# Reading the interface between a minibinder and a DUF892 protein

The target, a DUF892 family protein from Dyadobacter: MQESDSINVDKGDLEEFFAHHLNKIYTAKTLLVSELPQLLDNAHFTDLREAIDHTIEDVKQQILRMDKIYELLPIAFSKVHSNGMNGMMEDSFSDIKLHSDNPELRDMSILFYLQTIECIEMATFQVLEMVFVKLKNDQVKKLIRQNYEASKADRTLFLLISAKYISTV

The starting minibinder, 81 residues long: MSDEEVNKKLERLADIVGKIHPGVLKSVLDMVLSDVKSPKHRKRHIKYLLKSFKKELEENGIDVDKLLKEVFEDEEEEEEE

Predicted complex (target, then binder):
């Protein structure tokens, strides 16, 4: 009979894994909230600009919920750089510049970036929640779930805006 | 507004818009209904649909300005997640 259906790692190693990836997503969200005003400045149409404003609010709330996770756990924040997230940001601003004279394609470039980063971040929170099942703190699990749901909702709104653009062009 | 009222409003608006705009937009509206769970975020999607499809929704019997007012008043009263 197999027990291969459950995670069976040392609790200390699992806590370090959780802490590393929490630090990584915290660093990524902090970078995102600092960059969102620049994306807003490049956004042309009102519906995208309003969606970016909502995402700024949501990312700030996600950071506050992670601050609470750090208070509830014996984890100290340590900055963890992400080459992948930086590369996507650089590509996004290159695409914005490429389409500087076409506000519709410029907005689509912003939407593509934001949809992509929210997908990565919602997946990260989902994995953190699954890992946290073994750590058994209901308040922390709720905070991670709330961050997951916010990222998923923000991604889905950006996708809806993209679909409207394509369907009504 | 109760959570149930928010859900029913979003479902109604998504159904109307999805019937007018079949294809990729309809598919994404179905994704909204399945994936967006929190009332706060559902209200943001309601607000987006009301503003972005105002004319089409009014032609289908939706009082867009009234619903926008209801959503704005409800958001002012809610300050938590």
């Amino acid at each position: 009979m197999q027990e291969s259906d459950s995670i069976n790692v040392d609790k200390g190693d699992l806590e370090e894994f959780f802490a590393h990836h929490l630090n990584k997503i915290y660093t990524a969200k902090t970078l995102l909230v600092s960059e969102l005003p620049q994306l807003l400045d490049n956004a042309h149409f009102t519906d995208l600009r309003e969606a970016i404003d909502h995402t700024i609010e949501d990312v700030k709330q996600q950071i506050l919920r992670m601050d609470k996770i750090y208070e509830l756990l014996p984890i100290a924040f340590s900055k963890v750089h992400s080459n992948g997230m930086n590369g996507m940001m650089e590509d996004s601003f290159s695409d914005i510049k490429l389409h500087s004279d076409n506000p519709e394609l410029r907005d689509m470039s912003i939407l593509f970036y934001l949809q992509t980063i929210e997908c990565i971040e919602m997946a990260t929170f989902q994995v953190l929640e699954m890992v946290f099942v073994k750590l058994k703190n209901d308040q922390v699990k709720k905070l991670i779930r709330q961050n997951y749901e916010a990222s998923k909702a923000d991604r889905t709104l950006f996708l809806l805006i993209s679909a409207k653009y394509i369907s009504t062009v | 507004m109760s959570d149930e009222e928010v859900n029913k409003k979003l479902e109604r608006l998504a159904d109307i818009v999805g019937k007018i705009h079949p294809g990729v937009l309809k598919s994404v509206l179905d994704m909204v209904l399945s994936d967006v769970k929190s009332p706060k975020h559902r209200k943001r999607h309601i607000k987006y649909l009301l503003k972005s499809f105002k004319k089409e929704l009014e032609e289908n019997g939706i009082d867009v300005d009234k619903l926008l007012k209801e959503v704005f008043e409800d958001e002012e009263e809610e300050e938590e997640e």

The site spans two helical stretches of the target, D47 to D58 and E149 to S167. Nonpolar target residues, including L157, L159, L160 and I161, lie among charged ones such as D47, D154 and K164. The binder approaches with its helices 2 and 3.

All structures and changes in binding described here are computed, and no experiment has checked them. Each round modifies the current lead, the best design up to that point.

## Helix 3 and the target's leucines

Round 1. How does the starting design respond to V24I + F53R?

Prediction: The pair is strongly disfavored by the calculation. In the starting design, binder V24 grazes target A163 and S167, while binder F53 rests against target K164. The variant has no reliable placement. Arginine beside lysine could be repulsive, though the isoleucine may also contribute.

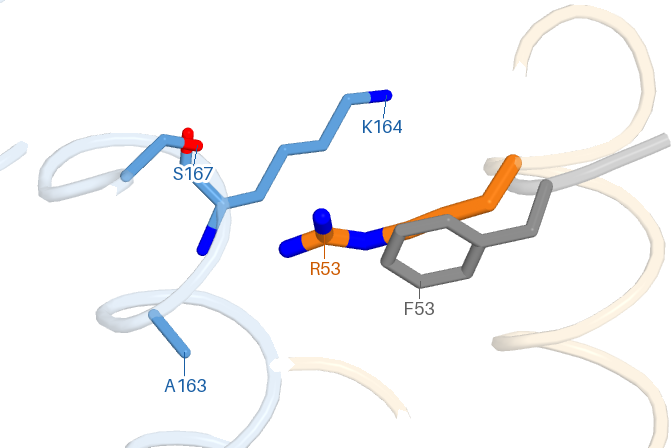
F53R near target A163, K164 and S167, with the old side chain gray, the new one orange and target residues blue. Only one of the repeated predictions is pictured each time, with dashes for its possible hydrogen bonds; a bond that most other predictions lack is treated as absent in the text.

Round 2. What follows from Y48D + E81D?

Prediction: Predicted binding is sharply reduced. Binder Y48 lies against target D47, L157, L160 and I161, whereas E81, at the binder's tail, has no lasting contact. No convincing complex forms, plausibly because aspartate removes a broad ring and brings negative charge toward target D47.

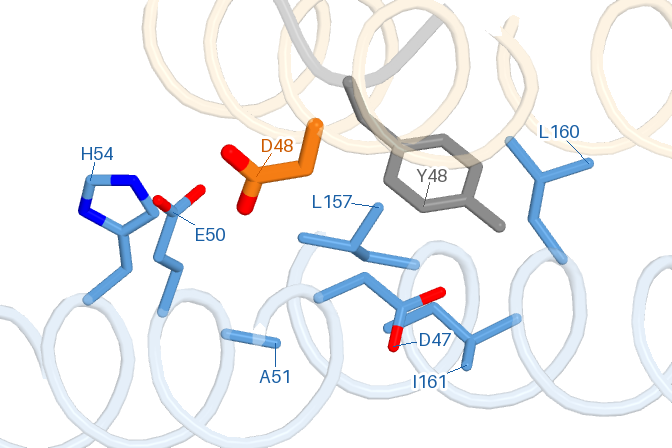
Y48D, laid onto the earlier pose, with target D47, L157, L160 and I161.

Round 3. Where does L25M + L33A + H41Y lead?

Prediction: Predicted binding is essentially unchanged, and the starting design stays. In helix 2, methionine at 25 keeps target A163 and adds K164, while position 33 remains off the interface. In helix 3, tyrosine at 41 still meets target A150 and A153 but loses histidine's hydrogen bond to D58. Gains and losses may cancel.

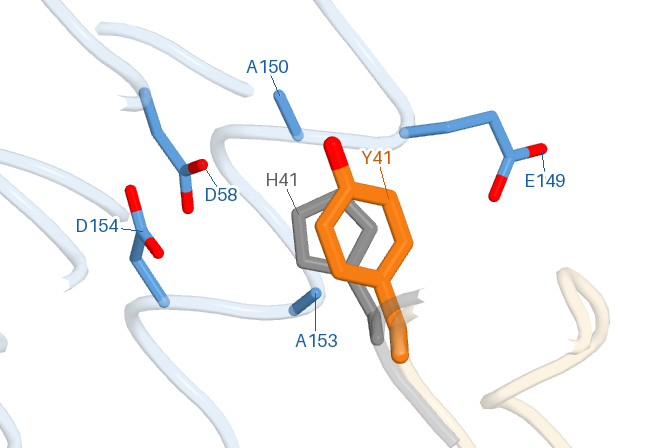
H41Y with target D58, A150 and A153.

Round 4. What does H45F + I62V do?

Prediction: It outperforms the starting design in silico and becomes the current lead. Binder H45 packs only against target L157, but phenylalanine covers A153, T156, L157 and L160. Binder Y48 also gains a hydrogen bond to target D47. Loop position 62 stays away from the target, so the nonpolar ring on a largely nonpolar patch is the likelier cause, although it is not tested alone.

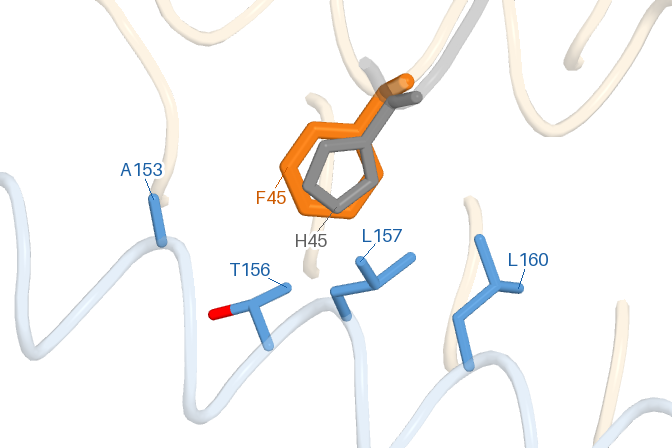
H45F with target A153, T156, L157 and L160.

Round 5. How does D35G + R44M + F45Y compare?

Prediction: It underperforms badly in silico. In the current lead, binder D35 forms a salt bridge with target R155, and binder R44 does so with target D58 and D154. The variant removes both charges, adds a hydroxyl to ring 45 and finds no dependable pose. Glycine may also loosen helix 2, but these effects cannot be separated.

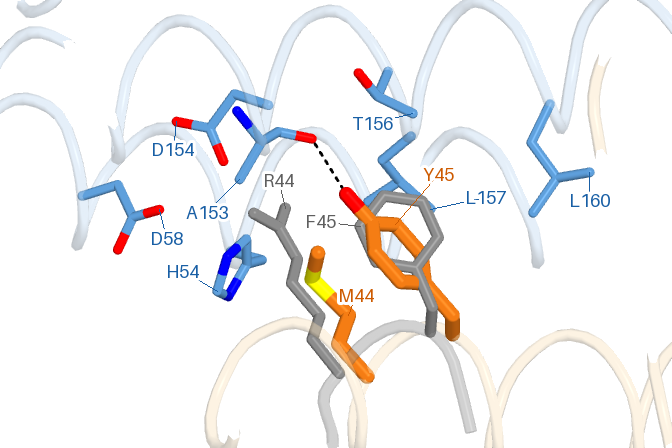
F45Y and R44M with target H54, D58, D154, L157 and L160.

## The paired faces of helices 2 and 3

Round 6. What is the effect of V32P + H41E?

Prediction: These substitutions are expected to hurt greatly. Binder V32 sits on target T156, and binder H41 on target E149, A150 and A153. The variant's position is uncertain. Proline lacks the backbone NH needed within a helix, and glutamate may be repelled by target E149.

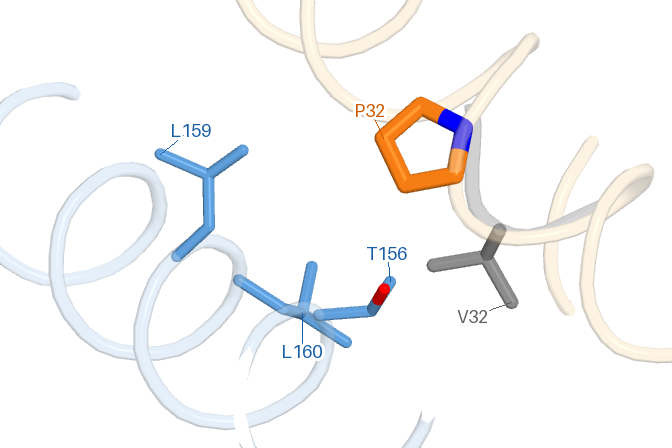
V32P, laid onto the earlier pose, with target T156, L159 and L160.

Round 7. What happens with H21R + V24K + Y48G?

Prediction: The calculation heavily disfavors it. The binder moves to a different pose. Its residue 21 leaves the vicinity of target T168 for K60 and L64, residue 24 trades target A163 for Y26, Y70 and F77, and G48 only skims target V33, S34 and P37. Losing the tyrosine ring may release the original site, and the new contacts do not compensate.

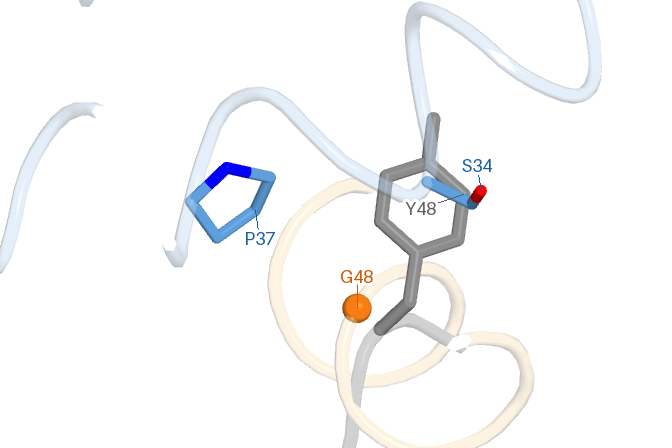
Y48G near target S34 and P37, with the old binder laid onto the new pose.

Round 8. How does V24E + F45Y + F53L fare?

Prediction: Predicted binding drops steeply. Tyrosine at 45 stays on its patch and hydrogen-bonds to the backbone of target A153 and L157. However, binder E24 now only brushes target A163, and binder L53 hardly reaches target K164. Poorer packing at that end may be responsible, or the hydroxyl may cost more to bury than its bonds repay.

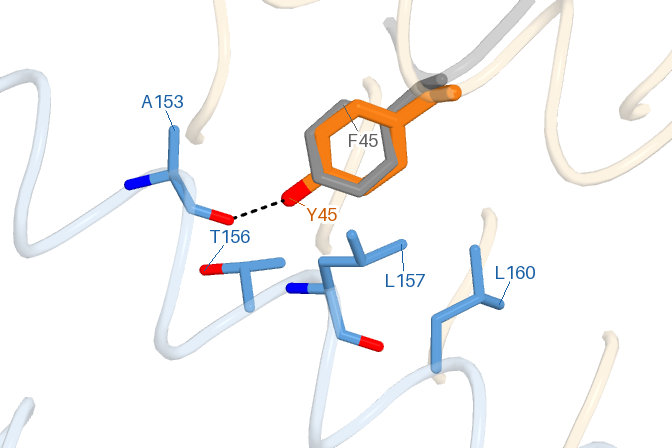
F45Y with target A153, T156, L157 and L160.

Round 9. What comes of V36P + Y48F?

Prediction: The variant underperforms the current lead in silico. Phenylalanine at 48 preserves the ring's packing and adds target K164, but cannot hydrogen-bond to target D47. Proline in the binder's loop loses valine's contact with target T156, and binder D35 loses its backbone hydrogen bond to target K152. Either substitution could explain the decline.

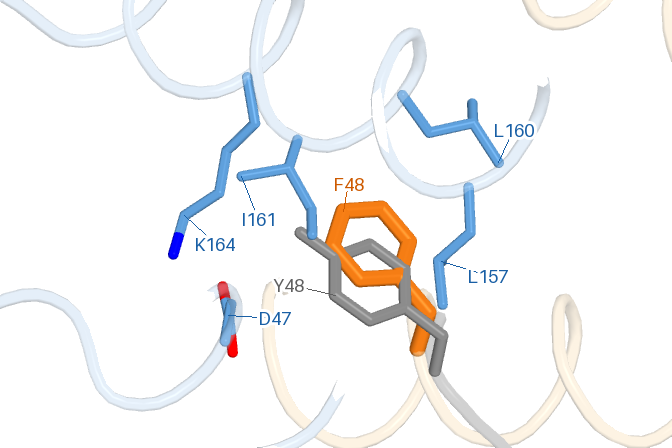
Y48F with target D47, L157, L160, I161 and K164.

Round 10. What does F53V + E81L bring?

Prediction: A large reduction in predicted binding. No trustworthy pose emerges. Since binder E81 has no stable target contact, suspicion falls on position 53, where a short, branched valine probably cannot cover the long side chain of target K164 as a ring does.

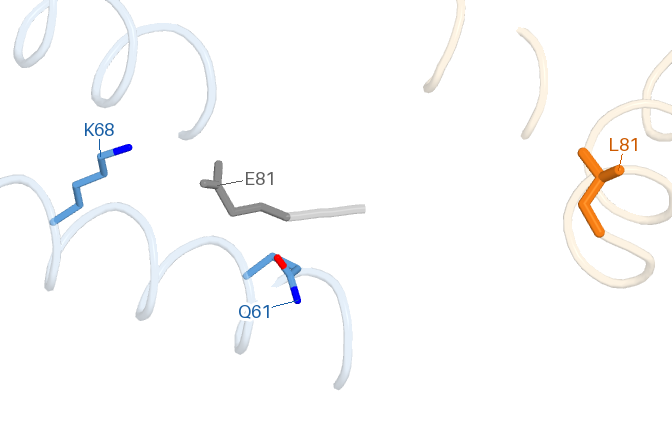
E81L, laid onto the earlier pose, with target Q61 and K68.

## The start of helix 2

Round 11. How is V24M + V28W received?

Prediction: It is strongly disfavored by the calculation. Methionine at 24 keeps target A163 and adds K164. Binder V28 fits against target L159, L160 and A163, but tryptophan retains only A163, and binder L25 loses its packing on target A163 and S167. The bulky ring may prevent helix 2 from seating closely.

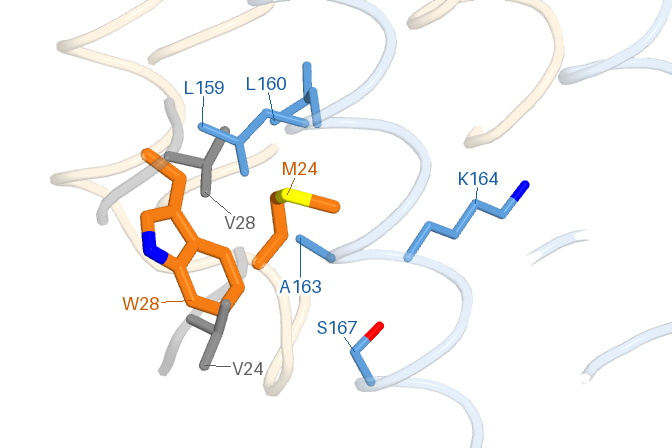
V28W and V24M with target L159, L160, A163 and K164.

Round 12. And what of V24P + L25V?

Prediction: Predicted binding is improved, and this pair is carried forward. Both new residues pack on target A163, though position 25 gives up target S167 and binder D35 loses its salt bridge to target R155. The contacts do not explain the gain. Proline is often comfortable in a helix's first turn, so it may steady the start of helix 2.

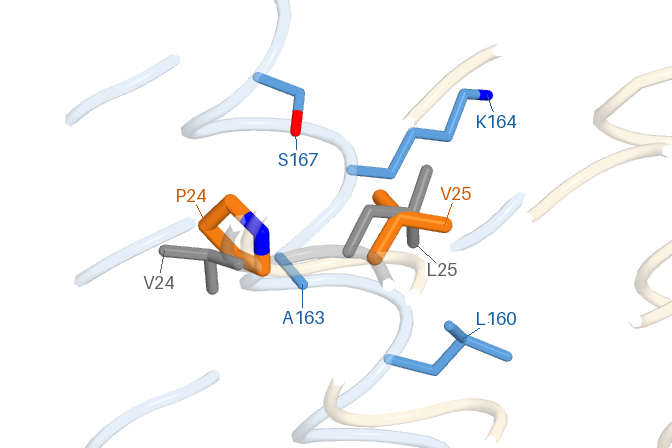
L25V and V24P with target L160, A163, K164 and S167.

## Target L160 and the surrounding rim

Round 13. Which way does F45E + L49I move the design?

Prediction: It is expected to hurt. Glutamate at 45 keeps only target L157, uncovering T156 and L160, while binder residue 49 just grazes target L160 before and after. Binder R44 also loses hydrogen bonds to target A51 and H54. Together with round 4, this suggests that position 45 prefers a nonpolar ring.

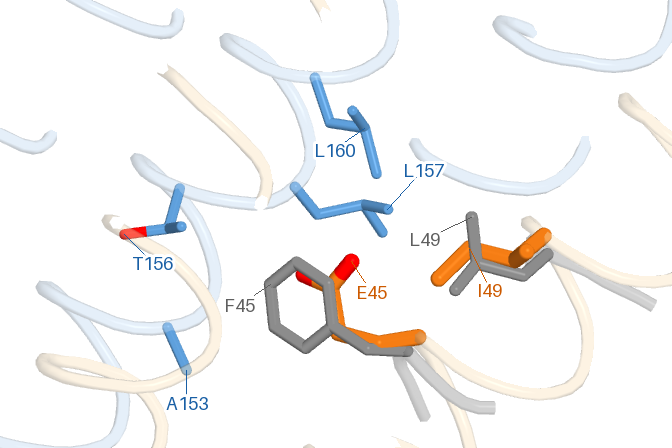
F45E and L49I with target A153, T156, L157 and L160.

Round 14. What results from L29K + M31V?

Prediction: Predicted binding is greatly reduced. In helix 2 of the current lead, L29 contacts target L160 and M31 contacts target L159. The variant cannot be placed with confidence. Lysine may bring charge into a nonpolar seam, and valine has less reach than methionine.

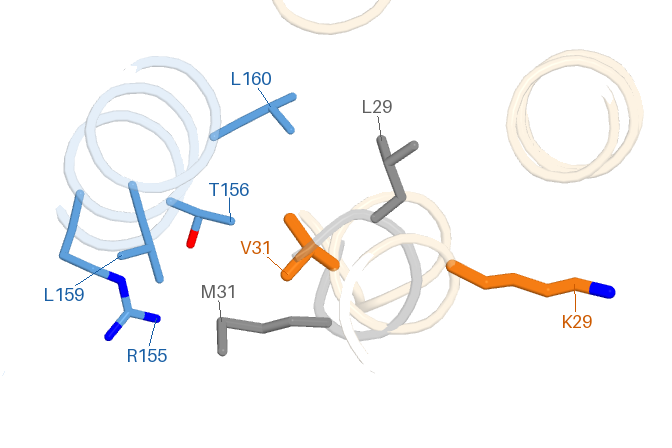
M31V and L29K, laid onto the earlier pose, with target T156, L159 and L160.

Round 15. How does L29A + R44N + L49F perform?

Prediction: About level in silico, so the current lead stays. Alanine at 29 nearly lets go of target L160, while phenylalanine at 49 moves onto it, perhaps in compensation. Asparagine at 44 still packs on target H54 but loses arginine's hydrogen bonds and its salt bridge to target D154. That polar network appears dispensable in this combination.

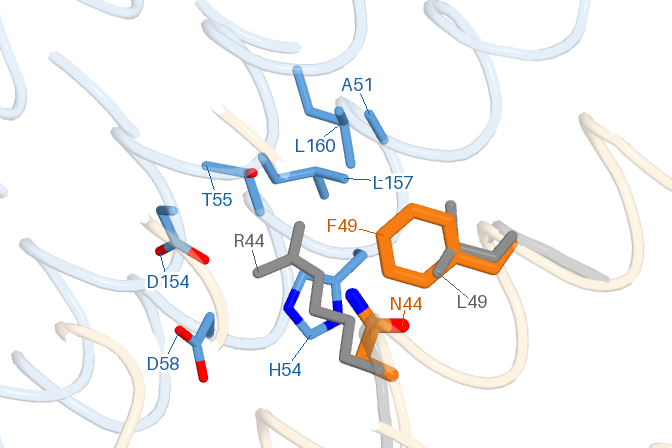
R44N and L49F with target H54, T55, D154 and L160.

Round 16. What is the outcome of V32Y + D35Q + F45Y?

Prediction: The calculation disfavors it by a wide margin. Beforehand, binder V32 lightly touches target T156, binder D35 makes a backbone hydrogen bond with target K152, and binder F45 covers the central patch. Afterward, no pose is convincing. The tyrosines may crowd target T156, but F45Y never appears alone, so its share is unknown.

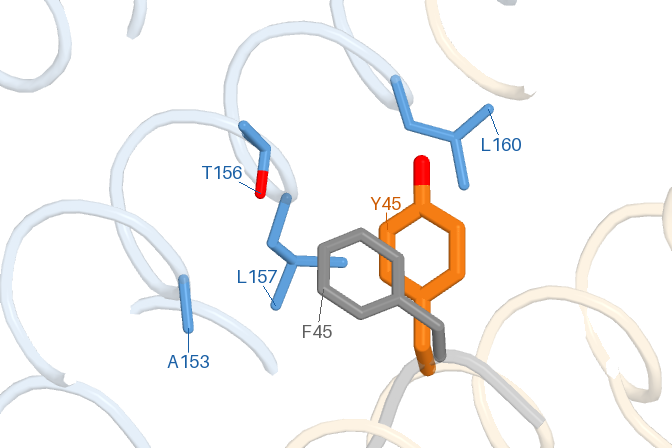
F45Y with target A153, T156, L157 and L160.

Round 17. What does V25A + V28F + Y48H yield?

Prediction: It underperforms severely in silico. Binder V25 rests on target A163, V28 on target L159 and L160, and Y48 between target D47 and the nonpolar patch. The variant lacks a reliable pose. Phenylalanine at 28 may be too bulky, as suspected for tryptophan, and histidine offers a smaller, more polar ring at 48.

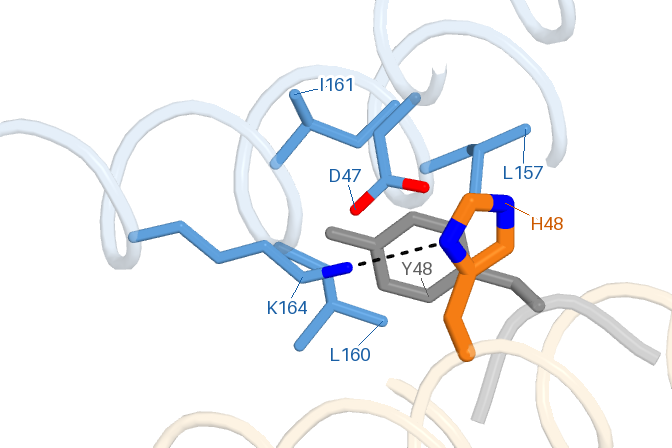
Y48H with target D47, L157, L160, I161 and K164.

Round 18. How does the design respond to S38V + F53Y + E75M?

Prediction: It is favored by the calculation and becomes the current lead. Valine in the binder's loop packs on target E149, where serine has no steady contact. Tyrosine at 53 keeps a ring against target K164, and neighboring binder S52 gains hydrogen bonds to target D47 and K164. Position 75, in helix 4, stays off the interface. Both ends of the site may contribute.

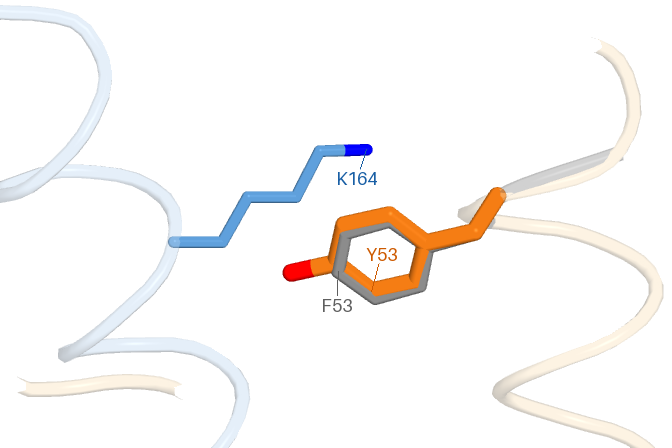
F53Y with target K164.

## What this target wants from a binder

The best design overall comes from round 18. It carries V24P + L25V + S38V + H45F + F53Y + I62V + E75M, and its predicted binding is much improved over the start, with a confidently modelled interface.

Its sequence: MSDEEVNKKLERLADIVGKIHPGPVKSVLDMVLSDVKVPKHRKRFIKYLLKSYKKELEENGVDVDKLLKEVFEDMEEEEEE

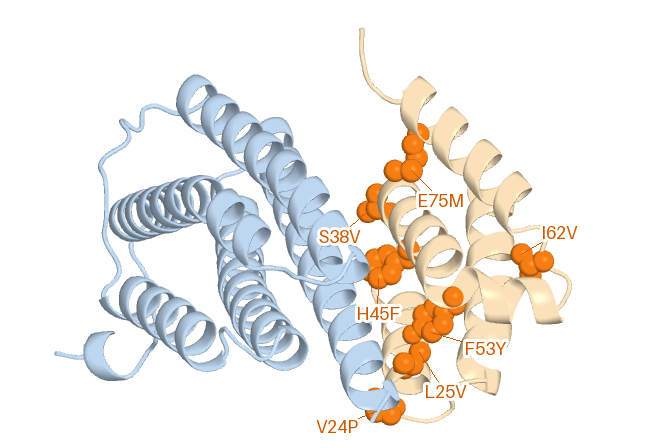
The final complex, with the target pale blue, the binder pale orange and side chains that differ from the start as orange spheres.

The predictions favor aromatic rings along binder helix 3: phenylalanine at 45 over target A153, T156, L157 and L160, tyrosine at 48 joining nonpolar packing to a hydrogen bond with target D47, and tyrosine or phenylalanine at 53 against target K164. In helix 2, they favor compact nonpolar residues at 24, 25 and 28, facing target L159, L160 and A163, with nonpolar support at 29, 31 and 32. Valines at 36 and 38 extend the packing to target T156 and E149. Binder R44 and S52 supply polar contacts around the rim, although R44 appears replaceable in at least one setting.

The calculations disfavor designs with charge at binder positions 24, 29, 45 or 48, large rings at 28 or 32, proline at 32 or 36, or no aromatic ring at 48 or 53. Tyrosine at 45 also appears only in disfavored designs. Because every round combines substitutions, these position-by-position preferences remain inferences.